# Editing an antibody Fv against a Rhizopus DUF2470 protein

The target is a DUF2470 domain-containing protein from Rhizopus, possibly just one domain of it: MSDPILPHSPSISAYMSVHEATNLAYVRYFGQVDQATKATFKSLNARQFTLDYTLSDGTTGQVSIPFKTPLTDRQEVRPVLESMAKEAEDALGLVRKEMMFF

The starting antibody Fv, numbered sequentially along each chain, is: VH: QVQLLESGAVLARPGTSVKISCKASGFTSFDLMLHWVKQRPGQGLEWIGGNGVTSTKAMYDPKFQGRVTITADTSTSTVFMELSSLRSEDTAVYYCARLGALGEVYWGQGTLVTVSS VL: DIQMTQSPSSLSASVGDRVTITCKASQDIDGFLSWYQQKPEKAPKSLIYYADSLEDGVPSRFSGSGSGTDYTLTISSLQPEDFATYYCLQSLRFPYTFGGGTKVEIK

This is the structural model for those sequences.
Amino acid sequence: MSDPILPHSPSISAYMSVHEATNLAYVRYFGQVDQATKATFKSLNARQFTLDYTLSDGTTGQVSIPFKTPLTDRQEVRPVLESMAKEAEDALGLVRKEMMFF
Amino acid sequence: QVQLLESGAVLARPGTSVKISCKASGFTSFDLMLHWVKQRPGQGLEWIGGNGVTSTKAMYDPKFQGRVTITADTSTSTVFMELSSLRSEDTAVYYCARLGALGEVYWGQGTLVTVSS
Amino acid sequence: DIQMTQSPSSLSASVGDRVTITCKASQDIDGFLSWYQQKPEKAPKSLIYYADSLEDGVPSRFSGSGSGTDYTLTISSLQPEDFATYYCLQSLRFPYTFGGGTKVEIK
């Protein structure tokens, strides 16, 4: 196996797991789970990352989110995850503005 | 212009409490984890704890347990640190910072807290 | 808790010298180590993140290396503005822990 990211999955996931609002944005925007109220970063490899989520009624689920292109080394993780977080946060701000027009 | 701006210097008496603040501005991400770092005169850096600006859940170093409370106000992008039961060894500069291996790093200018009788 | 042992605690060097500073973690931190520079009465400044990645605007004479538990900051040719105190930080697990610092002084 030659996945360059997989050996770092435990450490990167531990670091990401405390970033609750970012994880929730990933799940809501990229995962299309609008109803999620909690999310936890669980794992990643070169092709995707996986989060657990909780709905308001306490039910749980899991979603995997692909990277646009497979990552080739561990140093790509920071810029890619930051870029995706910014995209999700921007889009969710637009979602709140749409709700204001109802 | 990314900036972490801390509240002004404080002079306090032993046994009292102090609450200092750190306002984040110019960040494009809403989800910020801000940390507090202590540095006594002539000494090294010591991590106290941290909180996300949008989170109500703070993490602390056990050696500050029971004396430190870190809170956040998401509407103003401000994080607070309250230190109670002040002692002379609490005299230090307290930095707020965005830390971590996978995030951009920024430091506030530091807040001097002086505890004297 | 992860202890960070930084060495040396101080060193004297001349402009142009190659300087190396080490940090050893009590357990594997998988590159979750940062290096900071601090000058007197100033806030620390980030130099290196994720063990070996140079922060924007930091001169290329600074480099980081290492893996697992053993990490090194290198200044390839010391400049007058590099006389400062240097700290490492592990950020894999709470509580985050700094190394004790290395003061680099003029010889």

All structures and binding effects here are computed estimates that experiments would still need to confirm.

## Light-chain p.Tyr49Phe

Is the p.Tyr49Phe variant predicted to bind more tightly than the running best, which for now is the starting design? No, about as tightly. This framework tyrosine rests against target Arg78, and phenylalanine does the same, suggesting that the hydroxyl adds little. Tyrosine stays.

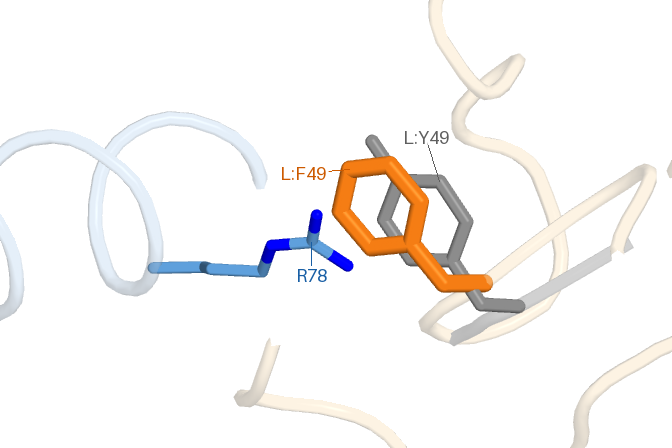
Light-chain p.Tyr49Phe beside target Arg78, with the old side chain gray, the new one orange and target residues blue. The close-ups each come from a single predicted structure, whose polar contacts are dashed; the text follows the consensus of the predictions, so the two can differ.

## Light-chain p.Phe32Trp

Is predicted binding impaired by p.Phe32Trp? Yes, severely. In CDR-L1, phenylalanine lies against target Ser11, Ile12 and Tyr15. Tryptophan keeps all three and hydrogen-bonds to Ser11, while light-chain Ser53 gains a hydrogen bond to target Gln75. However, the binder shifts and heavy-chain Leu102 loses target Ile12. The larger ring probably crowds this patch, and phenylalanine stays.

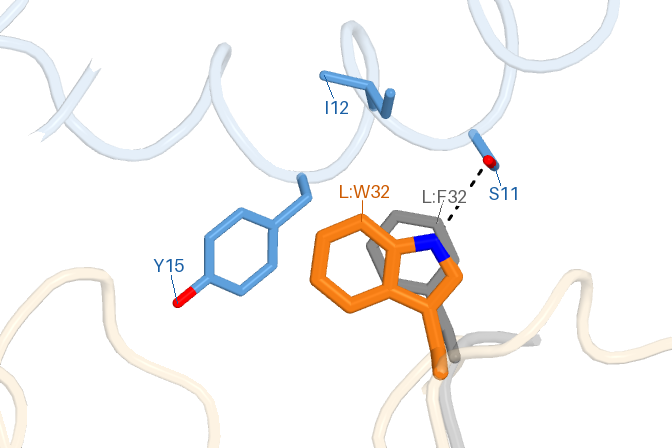
Light-chain p.Phe32Trp with target Ser11, Ile12 and Tyr15.

## Heavy-chain p.Leu102Gln

Would the binder be expected to bind better or worse after p.Leu102Gln? Much worse. This CDR-H3 leucine nestles against target Ile12 and Tyr15, whereas the glutamine variant cannot be placed reliably on the target. A polar amide is presumably a poor partner for these largely hydrophobic side chains. The edit is dropped.

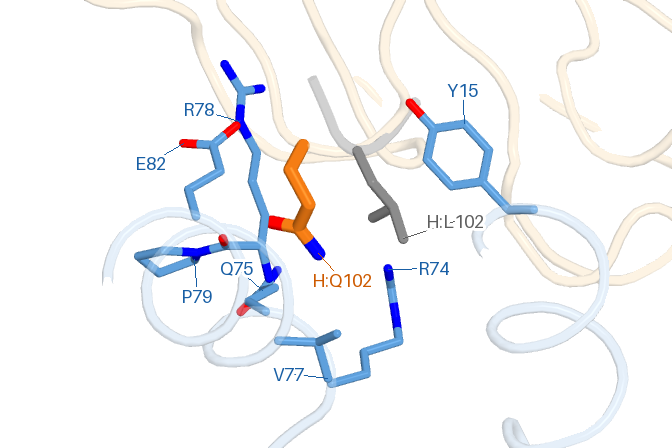
Heavy-chain p.Leu102Gln laid onto the earlier design's pose, near target Tyr15, Val77 and Arg78.

## Light-chain p.Tyr50Ala

Is the p.Tyr50Ala version a better predicted binder than the running best? No, it is a far poorer one. In CDR-L2, Tyr50 leans on target Arg74 and shares a hydrogen bond with it that involves the backbone. Alanine leaves no dependable binding arrangement, likely because a methyl group cannot replace the ring's broad surface. Tyrosine stays.

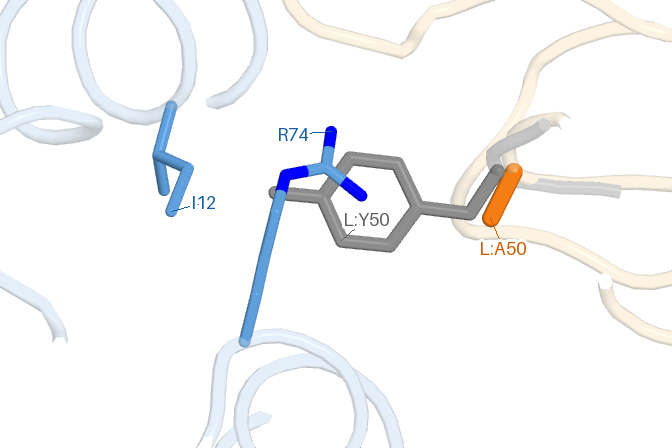
Light-chain p.Tyr50Ala with target Ile12 and Arg74.

## Light-chain p.Asp52Glu

Does p.Asp52Glu raise predicted binding? It doesn't; binding is roughly flat. This CDR-L2 aspartate forms a salt bridge with target Arg74 and a hydrogen bond with Gln75, while the longer glutamate only grazes Gln75. Light-chain Tyr50 also loses its hydrogen bond to Arg74.

In exchange, light-chain Asp30 gains a salt bridge and a backbone hydrogen bond with Arg74, and heavy-chain Glu104 gains a backbone hydrogen bond with target Glu82. The changes seem to cancel, and aspartate stays.

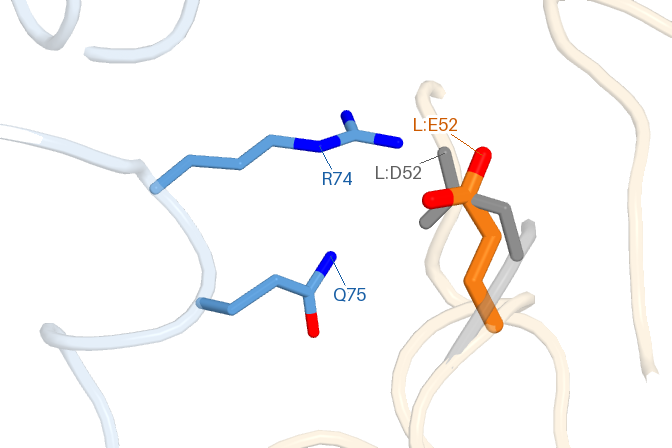
Light-chain p.Asp52Glu with target Arg74 and Gln75.

## Light-chain p.Ser53Tyr

Would p.Ser53Tyr hurt how this binder sticks to the target? Yes, it is predicted to hurt badly. Serine and tyrosine alike only brush target Gln75 from CDR-L2, but with tyrosine the binder moves and heavy-chain Leu102 loses target Ile12. The added bulk may disturb the fit without offering anything in return. Serine stays.

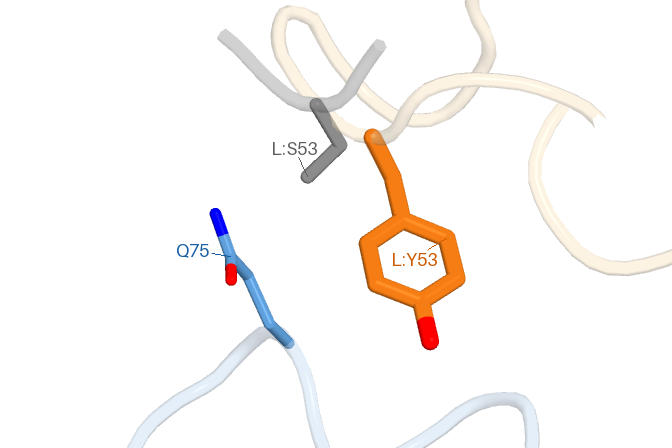
Light-chain p.Ser53Tyr with target Gln75.

## Heavy-chain p.Leu102Ala

Does the p.Leu102Ala variant bind more tightly than the running best in the predictions? No, less tightly. Alanine gives up leucine's contacts with target Ile12 and Tyr15 and meets Arg78 instead. The binder resettles, gaining a hydrogen bond from light-chain Ser53 to target Gln75 but losing the packing of heavy-chain Asp31 against target Thr22. Alanine is nonpolar but apparently too short, so leucine stays.

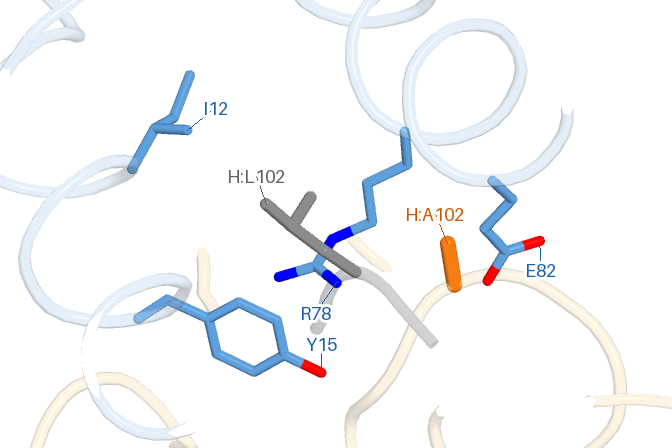
Heavy-chain p.Leu102Ala with target Ile12, Tyr15, Arg78 and Glu82.

## Heavy-chain p.Glu104Tyr

Is modelled binding impaired by p.Glu104Tyr? Not at all; it is enhanced. This CDR-H3 glutamate sits close to target Glu82, bringing like charges together. Tyrosine is neutral and settles against both Arg78 and Glu82 of the target, so it plausibly relieves repulsion while adding contact surface. This variant becomes the running best.

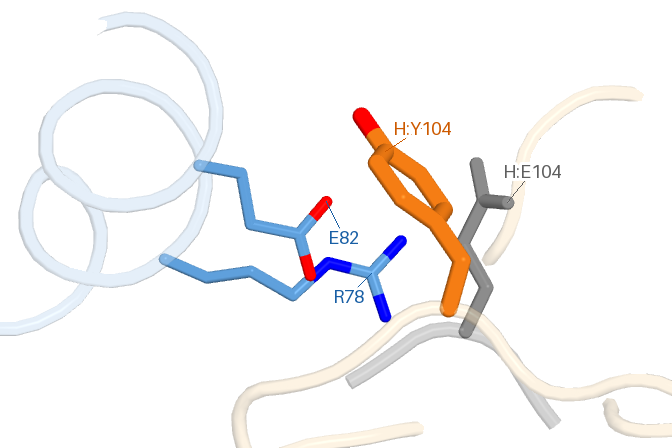
Heavy-chain p.Glu104Tyr with target Arg78 and Glu82.

## Heavy-chain p.Tyr104Gly

Would predicted binding be better or worse after p.Tyr104Gly? Worse. Where tyrosine covers target Arg78 and Glu82, glycine scarcely reaches Arg78. The binder shifts, and heavy-chain Leu102 trades target Ile12 for Arg78. Heavy-chain Gly103 loses its backbone hydrogen bond to target Tyr15, and light-chain Glu55 its salt bridge with Arg78. Since glycine is also uncharged, the ring itself seems to contribute. Tyrosine stays.

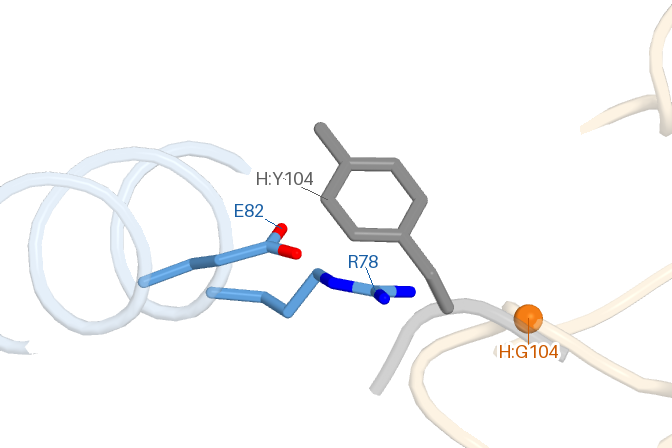
Heavy-chain p.Tyr104Gly with target Arg78 and Glu82.

## Heavy-chain p.Val105Asp

Is the p.Val105Asp version expected to be a better binder than the running best? No, a much poorer one. This CDR-H3 valine has no consistent contact with the target, yet aspartate leaves the binder without a credible position. The contacts do not explain this, though a charge here might unsettle the loop. Valine stays.

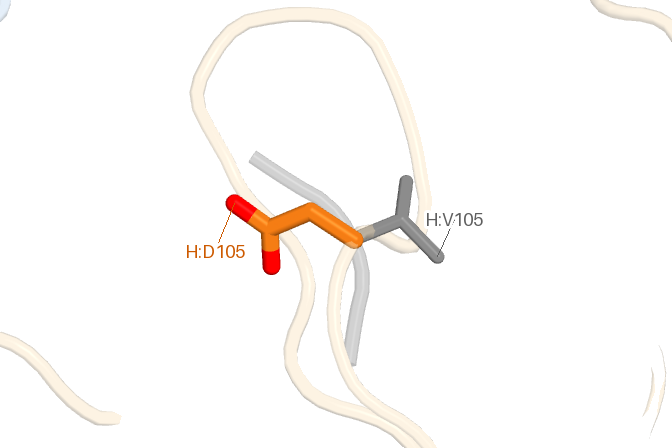
Heavy-chain p.Val105Asp laid onto the earlier design's pose, with no target residue near enough to draw.

## Light-chain p.Tyr50Glu

Does p.Tyr50Glu raise computed binding? It doesn't; it lowers it sharply. Glutamate replaces tyrosine's packing and hydrogen bond at target Arg74 with salt bridges to Arg74 and Arg78. Light-chain Asp30 also gains a salt bridge and a backbone hydrogen bond with Arg74.

But the binder shifts and CDR-H3 suffers: heavy-chain Leu102 loses target Ile12, Gly103 its hydrogen bond to target Tyr15, and Tyr104 its packing against target Arg78. Together with the alanine trial, this suggests that the ring helps seat the binder in a way that charge pairing cannot. Tyrosine stays.

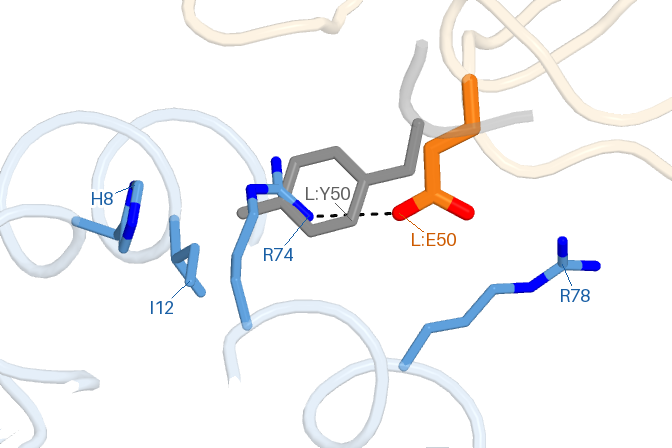
Light-chain p.Tyr50Glu with target His8, Ile12, Arg74 and Arg78.

## Heavy-chain p.Ala101Ser

Would p.Ala101Ser hurt the binder's hold on the target? Yes, the predicted damage is large. Both residues make only glancing contact with target Tyr15 and Arg78, so the contacts offer no explanation. Perhaps the hydroxyl is awkward to accommodate within CDR-H3. Alanine stays.

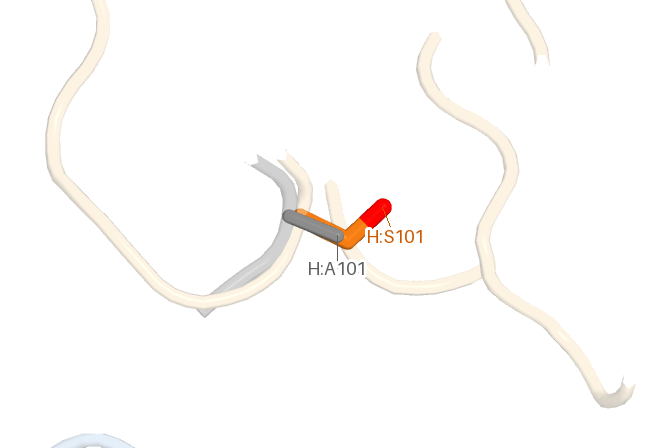
Heavy-chain p.Ala101Ser, with no target residue near enough to draw.

## Heavy-chain p.Asp31Leu

Is the p.Asp31Leu variant expected to bind more tightly than the running best? Yes, more tightly. In the running best, this CDR-H1 aspartate touches and hydrogen-bonds to target His19. Leucine instead lies against target Ala21, Thr22 and Glu89, although heavy-chain Met33 loses target Val18. A nonpolar side chain probably suits the methyl groups of Ala21 and Thr22, and it brings no negative charge toward Glu89. This variant, which retains heavy-chain Tyr104, becomes the running best.

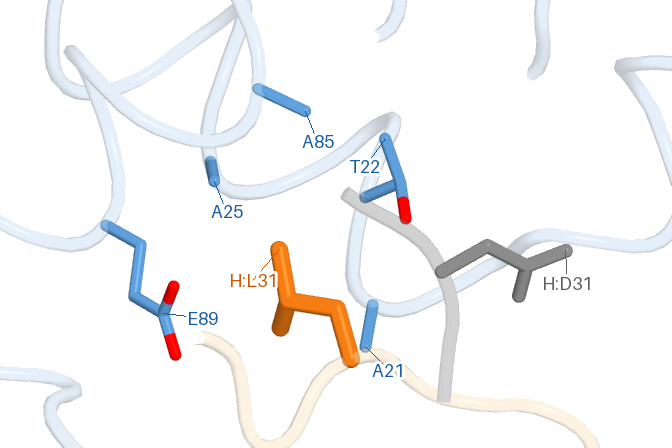
Heavy-chain p.Asp31Leu with target Ala21, Thr22 and Glu89, the old binder laid onto the new pose.

## Heavy-chain p.Leu102Trp

Is binding predicted to be impaired by p.Leu102Trp? Yes, it is impaired. Leucine now touches target Ile12, Tyr15 and Val77. Tryptophan keeps these, adds target Met16 and Arg78, and forms a backbone hydrogen bond with Arg78. Heavy-chain Tyr104 also gains a hydrogen bond to target Glu82.

Yet the binder moves, pulling heavy-chain Leu31 off target Ala21 and Thr22 and breaking the salt bridge from heavy-chain Arg98 to Glu82. Alongside glutamine and alanine, this points to a site that prefers a medium-sized hydrophobic residue. Leucine stays.

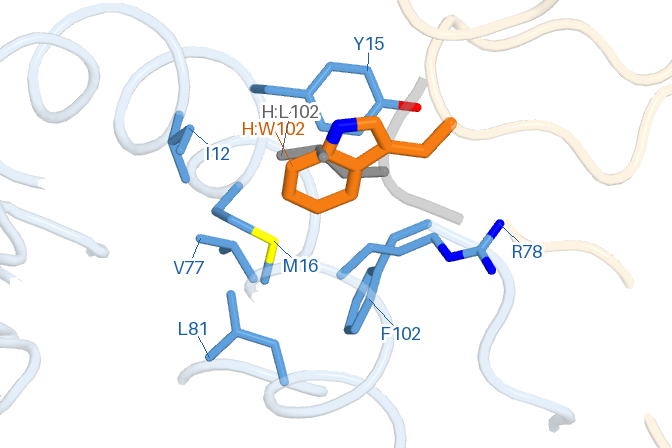
Heavy-chain p.Leu102Trp with target Ile12, Tyr15, Met16, Val77 and Arg78.

## Heavy-chain p.Gly103Lys

Should we expect better or worse binding after p.Gly103Lys? Far worse. Glycine makes backbone hydrogen bonds from CDR-H3 to target Tyr15 and Arg78, and with lysine no trustworthy complex emerges. Such a close approach may leave no room for a long side chain, especially a positive one beside Arg78. Glycine stays.

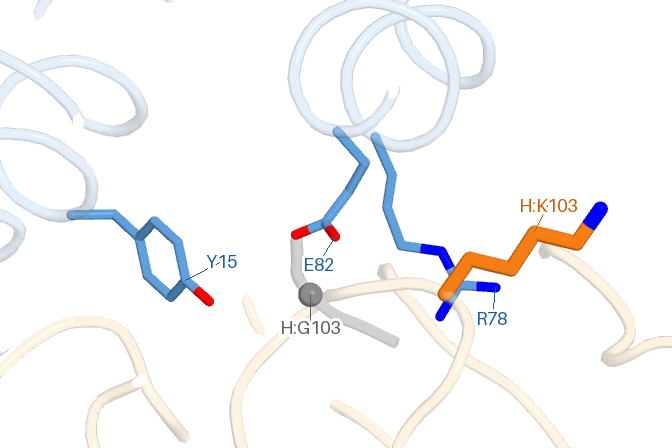
Heavy-chain p.Gly103Lys laid onto the earlier design's pose, near target Tyr15, Arg78 and Glu82.

## Light-chain p.Gly31Glu

Is the p.Gly31Glu version a better modelled binder than the running best? No, it is far poorer. This CDR-L1 glycine has no lasting target contact, whereas glutamate presses against target Arg74 and forms a salt bridge with it. That gain does not explain the result; possibly the loop needs glycine's flexibility, or is already crowded with negative charge. Glycine stays.

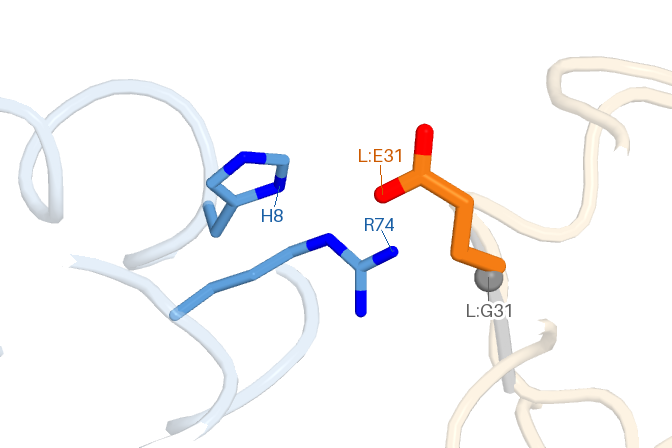
Light-chain p.Gly31Glu with target His8 and Arg74.

## Heavy-chain p.Ser55Leu

Does p.Ser55Leu raise expected binding? It doesn't; it lowers it greatly. From CDR-H2, serine just skims target Glu20, and leucine makes similarly faint contact with target Val18, His19 and Ala21. The binder shifts and heavy-chain Leu31 loses Ala21, suggesting that the extra bulk displaces a useful contact without making a firm one. Serine stays.

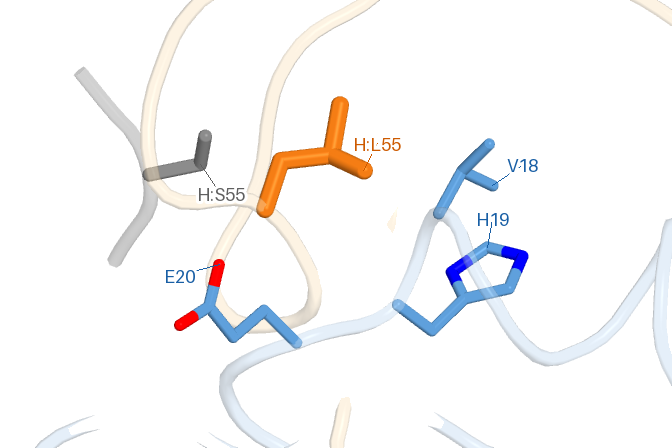
Heavy-chain p.Ser55Leu with target Val18, His19 and Glu20.

## The resulting design

The best design overall carries heavy-chain p.Asp31Leu/p.Glu104Tyr and an unchanged light chain. It is predicted to bind better than the starting design, with a confidently modelled interface.

Its sequence is: VH: QVQLLESGAVLARPGTSVKISCKASGFTSFLLMLHWVKQRPGQGLEWIGGNGVTSTKAMYDPKFQGRVTITADTSTSTVFMELSSLRSEDTAVYYCARLGALGYVYWGQGTLVTVSS VL: DIQMTQSPSSLSASVGDRVTITCKASQDIDGFLSWYQQKPEKAPKSLIYYADSLEDGVPSRFSGSGSGTDYTLTISSLQPEDFATYYCLQSLRFPYTFGGGTKVEIK

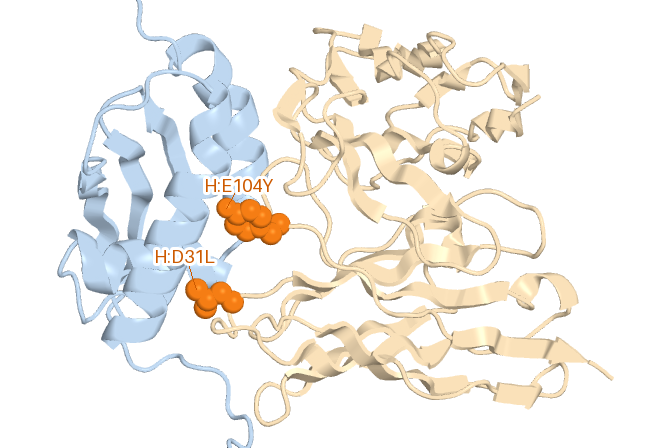
The whole final complex, with the target pale blue, the binder pale orange and the side chains that differ from the start as orange spheres.

## What this target wants from a binder

The predictions favor a snug fit over target Ile12, Tyr15 and Val77. Heavy-chain position 102 does best with a medium-sized hydrophobic leucine, flanked by a small alanine at 101 and a glycine at 103 whose backbone bonds to the target. Light-chain position 32 prefers phenylalanine to tryptophan.

Around target Arg74, Arg78 and Glu82, they favor aromatic rings: tyrosine at light-chain 50 and heavy-chain 104, and either tyrosine or phenylalanine at light-chain 49. Salt bridges from light-chain Asp52 and Glu55 and heavy-chain Arg98 accompany this packing, though Asp52 can become glutamate at little predicted cost. Near target Ala21, Thr22 and Glu89, heavy-chain 31 is better as leucine than as aspartate.

The predictions argue against a negative side chain beside target Glu82, against polar substitutions at heavy-chain 101, 102 and 105, and against bulk at light-chain 53 or heavy-chain 55. They also discourage glutamate at light-chain 31 or 50, despite the salt bridges it makes. Against this target, a new contact is most promising when it leaves the binder seated where it was.